The target is the HTH-type transcriptional repressor NsrR.

Target sequence: MRLTSFTDYGLRVLMRLAGAPERAFSTTDLAAEFGVSRHHLAKVVSVLAAAGLLETRRGGGGGAMLARPAETIRIGDVVALLESDQAVVECFAPGGHGCTLMPGCRLKSRLAHAEAAFIADLNRSTLADCTYRPDTV

Starting minibinder: GEDDDENGWVVNWRYRGRNYRLRLPKRGSRSDLKLGLRVARFHRSQMRWYIQEAKSKKDKRQFKKAYRRFSRIIRKLKKLLRQ

In silico complex, binder last:
Amino acid sequence: MRLTSFTDYGLRVLMRLAGAPERAFSTTDLAAEFGVSRHHLAKVVSVLAAAGLLETRRGGGGGAMLARPAETIRIGDVVALLESDQAVVECFAPGGHGCTLMPGCRLKSRLAHAEAAFIADLNRSTLADCTYRPDTV
Amino acid sequence: GEDDDENGWVVNWRYRGRNYRLRLPKRGSRSDLKLGLRVARFHRSQMRWYIQEAKSKKDKRQFKKAYRRFSRIIRKLKKLLRQ
Repeated sequence: MRLTSFTDYGLRVLMRLAGAPERAFSTTDLAAEFGVSRHHLAKVVSVLAAAGLLETRRGGGGGAMLARPAETIRIGDVVALLESDQAVVECFAPGGHGCTLMPGCRLKSRLAHAEAAFIADLNRSTLADCTYRPDTV
Repeated sequence: GEDDDENGWVVNWRYRGRNYRLRLPKRGSRSDLKLGLRVARFHRSQMRWYIQEAKSKKDKRQFKKAYRRFSRIIRKLKKLLRQ
């Protein structure tokens, strides 16, 4: 299974912020560090801010900071948040129209269960277990 | 709750001595409401973990209360998005 780039960068942002919880990071500096467009990263930051996972500051010297202690943030739930509106919505919504016989739903049910197991496994870890600190070592 | 207004629902909880506050949209664009639904689902799932981890009856009760409130907000957002 492969996560979208949106989710990948969302996790990277959170890990970087968790490694320096007292520091505000500009979107420009984070985008340069990760080698991605500022526009793409700004969308990621917006979703994370709306979820209350980070807070942003206006003006010069502004940036993003982690809004909650890293140990309160489960990784699987972050992935589920960031992967919303993916294949599950499109794939299962159209497939549910007229094909809901029990034998016809076995693959759909198996895929949903596997996805839930993937998220449940990631939820055994918190962001605190995955923080990045460039000055550590 | 008490801090709700015409534009949003507010959910509060206390975890390890810190107070947390979340506002979810009652109105806005379809994309705003969809994001609100994603956020509400995220936090409801977080409350399930907090319930399992809670060591006191007081904490467990507050997290169960928050879980139920997120569930009600999710139902309301789903209804708004079906229109």

All structures and binding effects here are model predictions, and experiments might show something different.

With the starting design as the reference, what happens if the binder's first helix takes arginine in place of His43 and histidine in place of Tyr50?

Prediction: A large loss of binding. In the reference, His43 hydrogen-bonds to the backbone of the target's Ala51, and Tyr50 to the target's Arg68. The mutant has no reliable bound structure, so its contacts are unknown. Arginine may bring unwelcome positive charge near Arg68, but either change could be responsible.

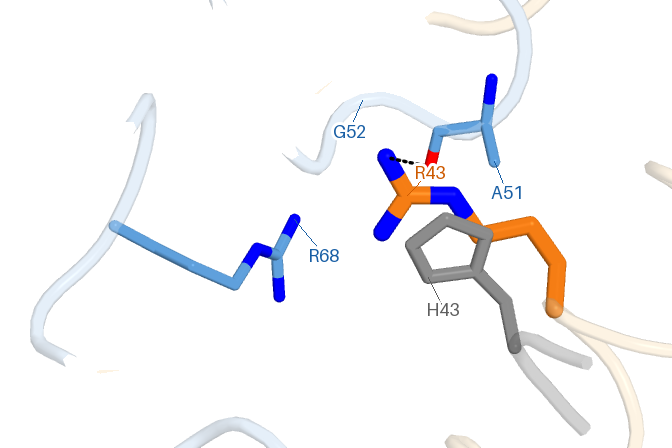
Arginine in place of His43 near the target's Ala51, Gly52 and Arg68, with the old side chain gray, the new one orange and target residues blue. In every panel, a dashed line is a polar contact in that particular model; only those that persist from model to model count as bonds in the text.

What about alanine in place of Arg18, on the binder's second strand, with serine in place of Arg38, on its first helix?

Prediction: Computed binding goes down sharply. Arg18 rests against the target's Pro69, while Arg38 hydrogen-bonds to the target's Ser84 and the backbone of Leu81. Both replacements are probably too short to reach those partners, though the mutant cannot be placed with confidence.

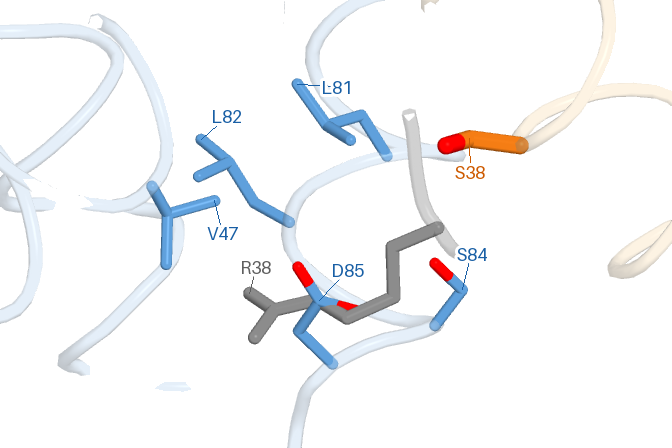
Serine in place of Arg38, with the target's Leu81, Ser84 and Asp85.

Suppose the only change is methionine in place of the binder's Arg38?

Prediction: Affinity decreases in the model. Methionine is long enough to lie against the target's Leu81 and Ser84, but it loses arginine's hydrogen bonds. This edge of the site seems to want a polar or positive tip as well as length.

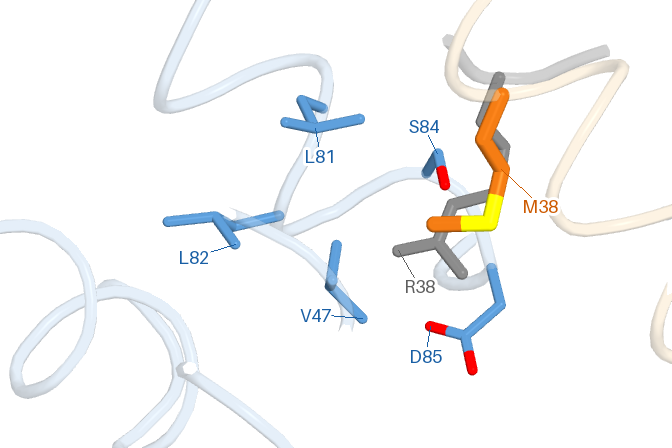
Methionine in place of Arg38, beside the target's Leu81, Ser84 and Asp85.

How does the binder's first helix fare with leucine in place of Phe42 and phenylalanine in place of His43?

Prediction: A steep loss, with no dependable bound structure. In the reference, Phe42 sits among the target's Leu53, Asp77, Val78 and Leu81, a mostly hydrophobic patch. Leucine may cover it less fully, and phenylalanine at 43 cannot donate histidine's hydrogen bond to the target's Ala51.

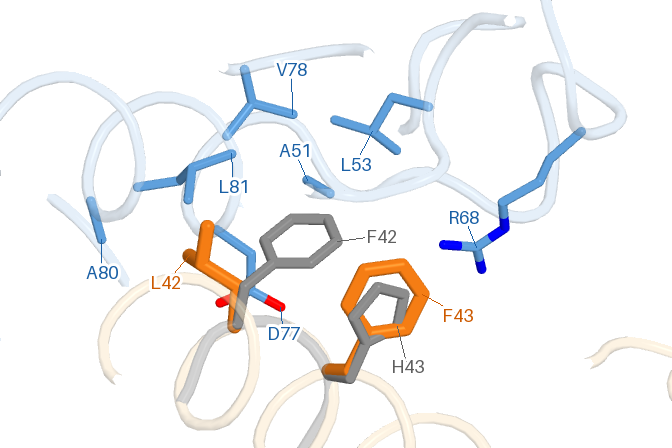
Leucine in place of Phe42 and phenylalanine in place of His43, overlaid on the reference pose near the target's Ala51, Leu53, Asp77 and Leu81.

What does isoleucine in place of Leu22 do on the binder's second strand?

Prediction: A gain in binding, and this mutant becomes the reference. Leucine grazes the target's Ala50 and Ala51, and isoleucine grazes Ala51 and Gly52, so the contacts explain little. Side chains branched at the beta carbon generally suit strands, and isoleucine may steady this one.

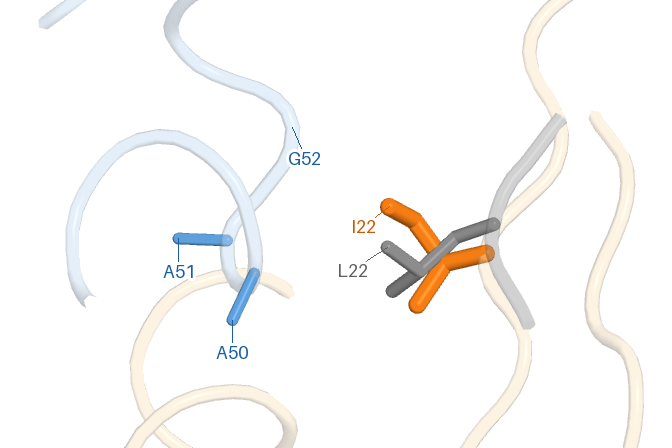
Isoleucine in place of Leu22, near the target's Ala50, Ala51 and Gly52.

What if the binder takes aspartate in place of both Tyr20 and Ile22, valine in place of Phe42 and leucine in place of Gln46?

Prediction: Affinity is expected to fall a long way. The changes remove Tyr20's ring from the target's Arg68, shrink the side chain on the hydrophobic patch and give up Gln46's hydrogen bond to the target's Asp77. Aspartate is also a poor strand former. With no trustworthy model of the complex, these causes cannot be separated.

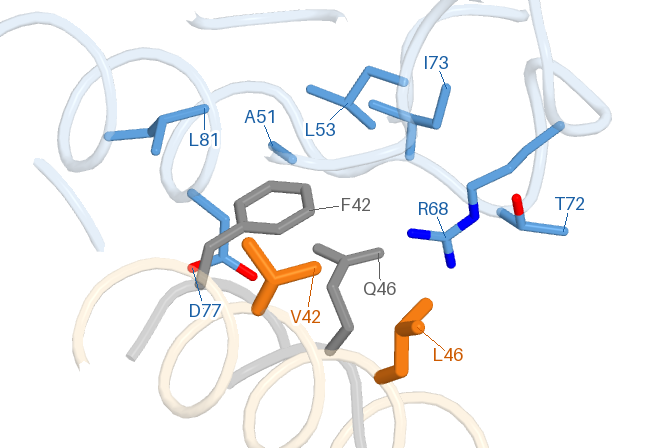
Valine in place of Phe42 and leucine in place of Gln46, overlaid on the reference pose near the target's Leu53, Asp77 and Leu81.

And a binder with lysine in place of Arg16, aspartate in place of Tyr20, tyrosine in place of Leu35 and arginine in place of His43?

Prediction: Computed binding goes far down, and the mutant's placement is uncertain. Arg16, in a binder loop, forms a salt bridge with the target's Glu71, which lysine could in principle keep. Leu35 meets the target's Val47 and Ala50, where tyrosine may be too bulky. Aspartate at 20 and arginine at 43 have each appeared in another large loss, but never alone.

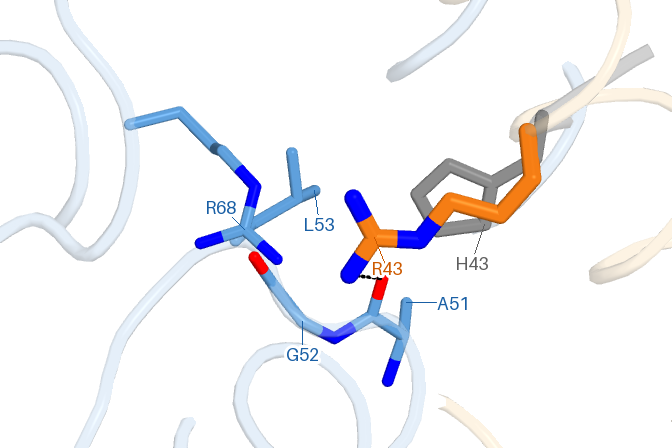
Arginine in place of His43, with the target's Ala51, Leu53 and Arg68.

What follows from aspartate in place of Tyr15, tryptophan in place of Ile22, phenylalanine in place of Leu35 and arginine in place of Val39, all in the binder?

Prediction: A large loss. Asp15, on the first strand, hardly reaches the target's Thr72, which tyrosine lay against. Trp22 presses on the target's Gly52, and Phe35 keeps leucine's contacts with Val47 and Ala50. Arg39 retains the target's Ala50 but loses Ala51, plausibly because a long, charged side chain suits these alanines less than valine does. The binder's Arg18 gains a salt bridge to Glu55 and a hydrogen bond to Ala67's backbone, apparently too little to compensate.

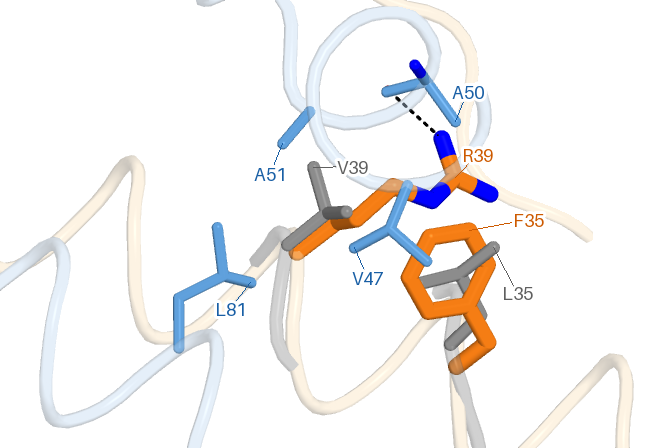
Arginine in place of Val39 and phenylalanine in place of Leu35, facing the target's Val47, Ala50 and Ala51.

Does serine in place of Gly8, on the binder's first strand, make a difference?

Prediction: Essentially none in computed binding, and the reference stands. Neither residue has a lasting contact with the target. Elsewhere, the binder's Tyr50 loses its hydrogen bond to the target's Arg68, a hint that this bond is dispensable.

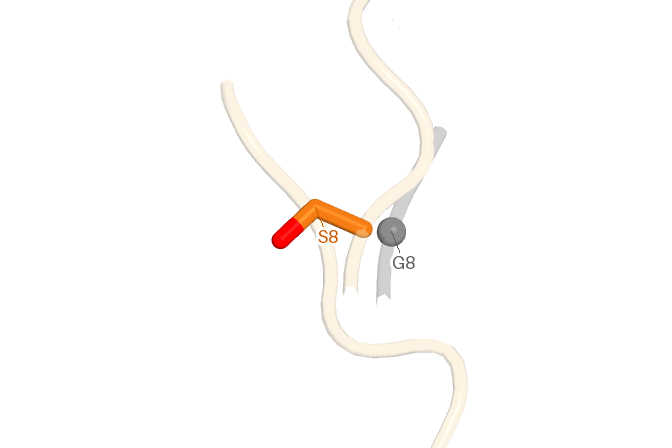
Serine in place of Gly8, with no target residue close enough to show.

What about leucine in place of Lys76, on the binder's second helix?

Prediction: Modelled affinity increases, and the change is carried forward. Neither side chain holds on to the target, so contacts offer no explanation. Leucine might stabilize the binder's own fold.

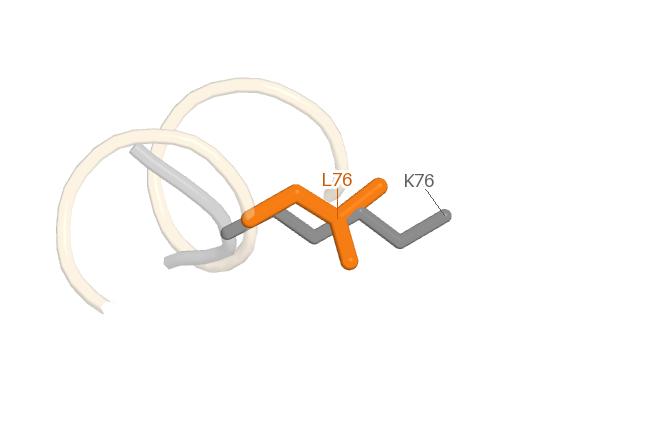
Leucine in place of Lys76, with no target residue near enough to draw.

How does the binder respond to glutamate in place of Tyr20 and phenylalanine in place of Arg38?

Prediction: Computed binding drops heavily, leaving no credible bound arrangement. Glutamate might be expected to pair with the target's Arg68, but it gives up the ring that lay there. Phenylalanine, like methionine, cannot make Arg38's hydrogen bond to the backbone of the target's Leu81. The share of each change is unknown.

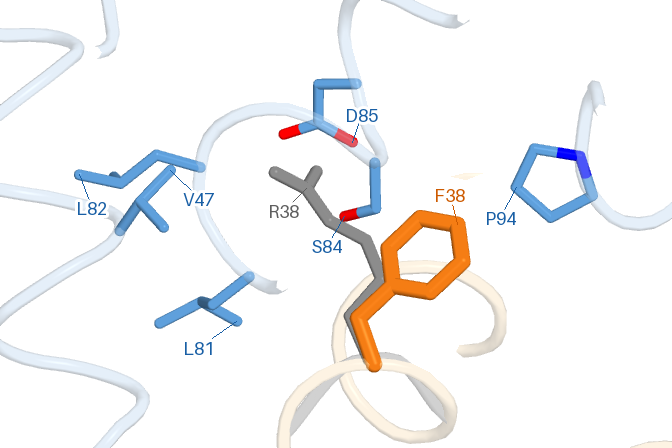
Phenylalanine in place of Arg38, near the target's Leu81, Ser84 and Asp85.

What if the binder has phenylalanine in place of both Trp13 and Trp49, and leucine in place of both Arg16 and Phe42?

Prediction: A major loss of affinity. Phe13 only brushes the target's Arg68, and Leu16 gives up the salt bridge to Glu71. Leu42 keeps the target's Asp77 and Leu81 but loses Leu53 and Val78. Phe49 still meets Arg74 and Asn123, without tryptophan's hydrogen bond to Asp77. The binder's Arg18 gains contact with Pro69, while its Tyr50 leaves Thr72. The combined thinning of the interface probably explains the result.

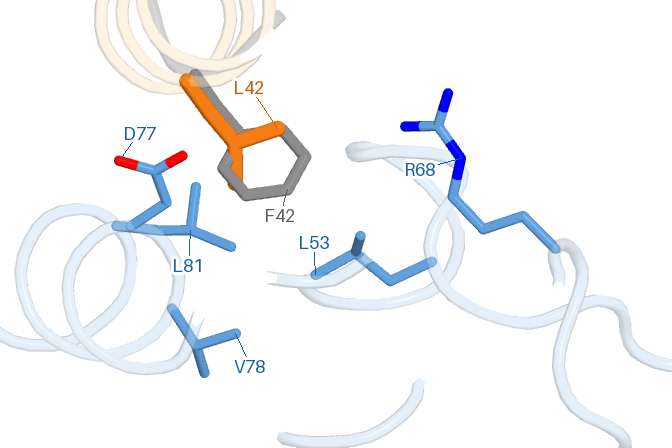
Leucine in place of Phe42, among the target's Leu53, Asp77, Val78 and Leu81.

What comes of aspartate in place of Trp13, on the binder's first strand, with asparagine in place of Gln62, on its second helix?

Prediction: Computed binding goes up, making this the reference. Asp13 trades tryptophan's packing against the target's Arg68 for a salt bridge with it, while residue 62 stays clear of the target. The binder's Gln46 also settles against Arg74 and Asp77 and hydrogen-bonds to Arg74's backbone, as its Trp49 loses the bond to Asp77. The salt bridge is a plausible contributor, but neither change is tested alone.

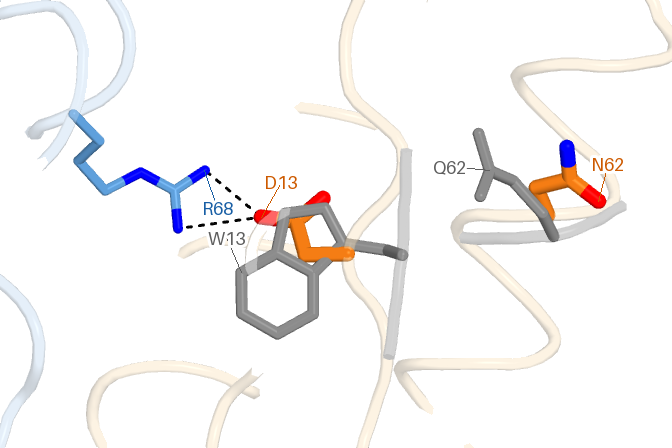
Aspartate in place of Trp13 and asparagine in place of Gln62, with the target's Arg68.

Suppose the binder takes tryptophan in place of Asp13, lysine in place of Arg38, asparagine in place of His43 and glutamate in place of Gln46?

Prediction: A gain, and all these changes enter the reference. Trp13 again lies against the target's Arg68, so the salt bridge there is not essential. Lys38 loses the bond to Leu81's backbone but stays against Ser84 and pairs with the target's Asp85. Asn43 keeps the hydrogen bond to Ala51's backbone and adds one to Arg68. Glu46 retains glutamine's packing and its bond to Arg74's backbone, but loses the bond to Asp77 and puts like charges close together. The binder's Tyr15 adds contacts with Pro69 and Glu71, and its Val39 with Ala50. The new interactions may outweigh the repulsion, though no single change can take credit.

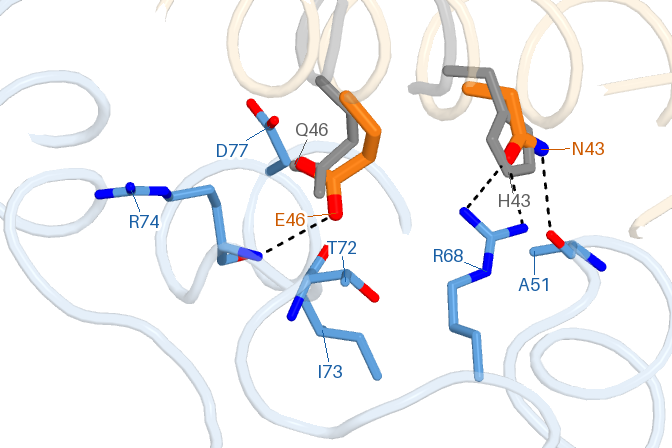
Glutamate in place of Gln46 and asparagine in place of His43, near the target's Ala51, Arg68, Arg74 and Asp77.

What happens with leucine in place of Tyr50, on the binder's first helix?

Prediction: Computed affinity holds about level, and tyrosine stays. Leucine keeps the packing against the target's Thr72 but loses the hydrogen bonds to Arg68 and Thr72's backbone. Nonpolar contact seems to be enough here.

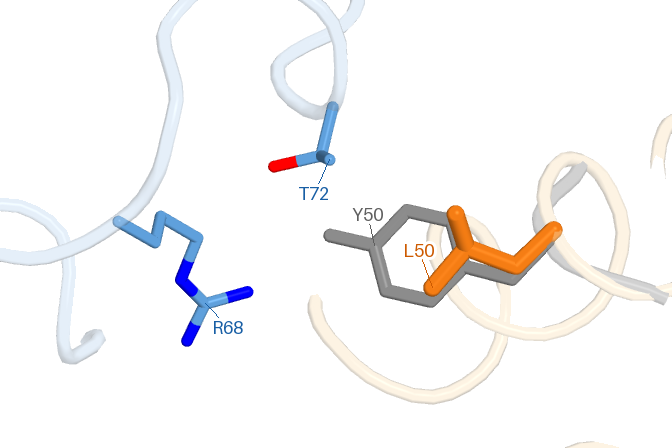
Leucine in place of Tyr50, beside the target's Arg68 and Thr72.

And histidine in place of Tyr20, on the binder's second strand?

Prediction: No appreciable change in binding, so the reference is kept. Tyrosine lies against the target's Arg68 and Pro69, whereas histidine only skims Ala67 and Arg68. The binder's Tyr15 also loses its bond to Glu71, and its Leu35 loses Ala50. These peripheral contacts appear to have some slack.

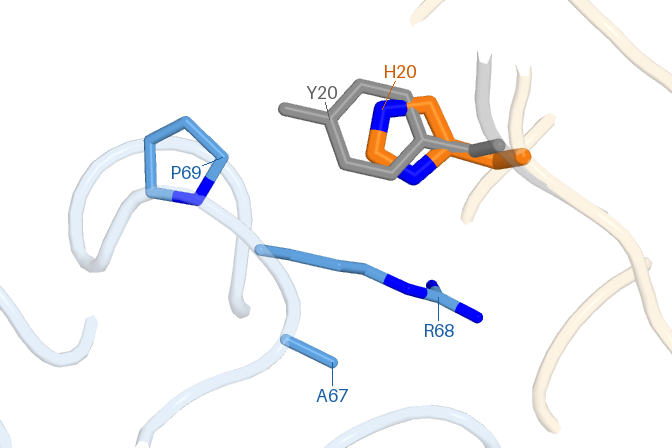
Histidine in place of Tyr20, near the target's Ala67, Arg68 and Pro69.

What does valine in place of the binder's Asn43 do?

Prediction: Computed binding goes down, and asparagine remains. Valine cannot hydrogen-bond to the target's Ala51 backbone or Arg68, and makes only faint contact with Ala51. The binder's Ile22 gains packing against Ala51, which seems not to repay the lost bonds.

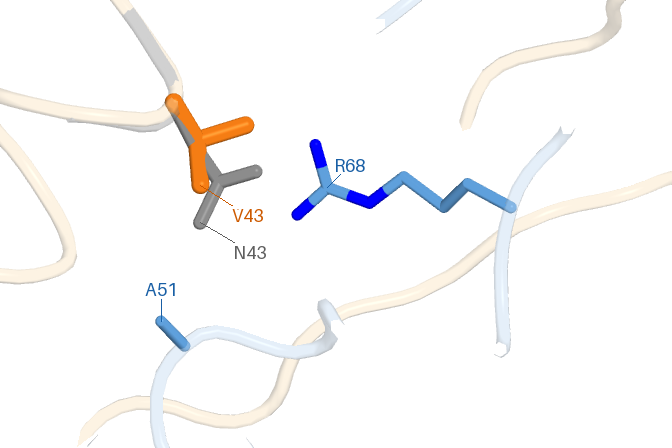
Valine in place of Asn43, with the target's Ala51 and Arg68.

The best design overall is therefore the current reference, which has a confidently modelled interface and a large predicted gain over the start. It carries Ile22, Lys38, Asn43, Glu46, Asn62 and Leu76, with Trp13 restored.

Final sequence: GEDDDENGWVVNWRYRGRNYRIRLPKRGSRSDLKLGLKVARFNRSEMRWYIQEAKSKKDKRNFKKAYRRFSRIIRLLKKLLRQ

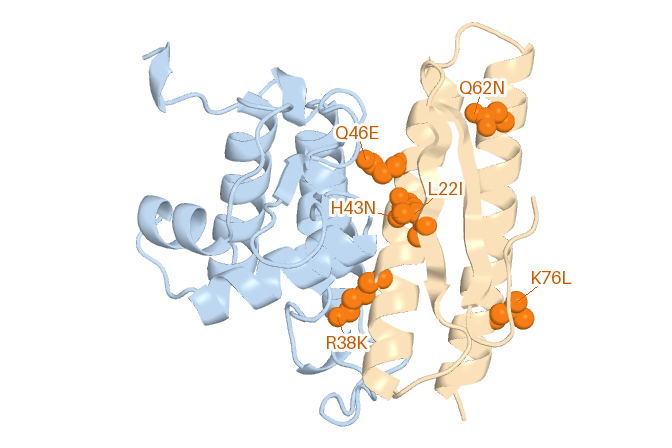
The final complex, with the target pale blue, the binder pale orange and the side chains that differ from the start as orange spheres.

For this target, the predictions favor a binder helix with a hydrophobic center and polar flanks. Phe42 covers the target's Ala51, Leu53, Val78 and Leu81, while compact, nonpolar Leu35 and Val39 meet the surface around Ala50. The clearest preferences are for a long, positive side chain at binder position 38, near the target's Ser84 and Asp85, and a modestly sized hydrogen-bond donor at 43, facing Ala51's backbone. Ser45, Glu46, Trp49 and Glu53 engage the target's Arg74 and Asp77, although glutamate's own merit at 46 is unproven.

Outside the helix, the favored design sets aromatic rings along the target's Arg68, Pro69 and Thr72, and pairs Arg16 with Glu71. Binder positions 20 and 50 tolerate histidine and leucine, respectively, while Ile22 and Leu76 help predicted binding with little or no contact. The predictions argue against nonpolar residues at 38 or 43. Less firmly, since these changes come only in combinations, they also disfavor a smaller side chain at 42, arginine at 39 or 43, and acidic residues at 15, 20 or 22.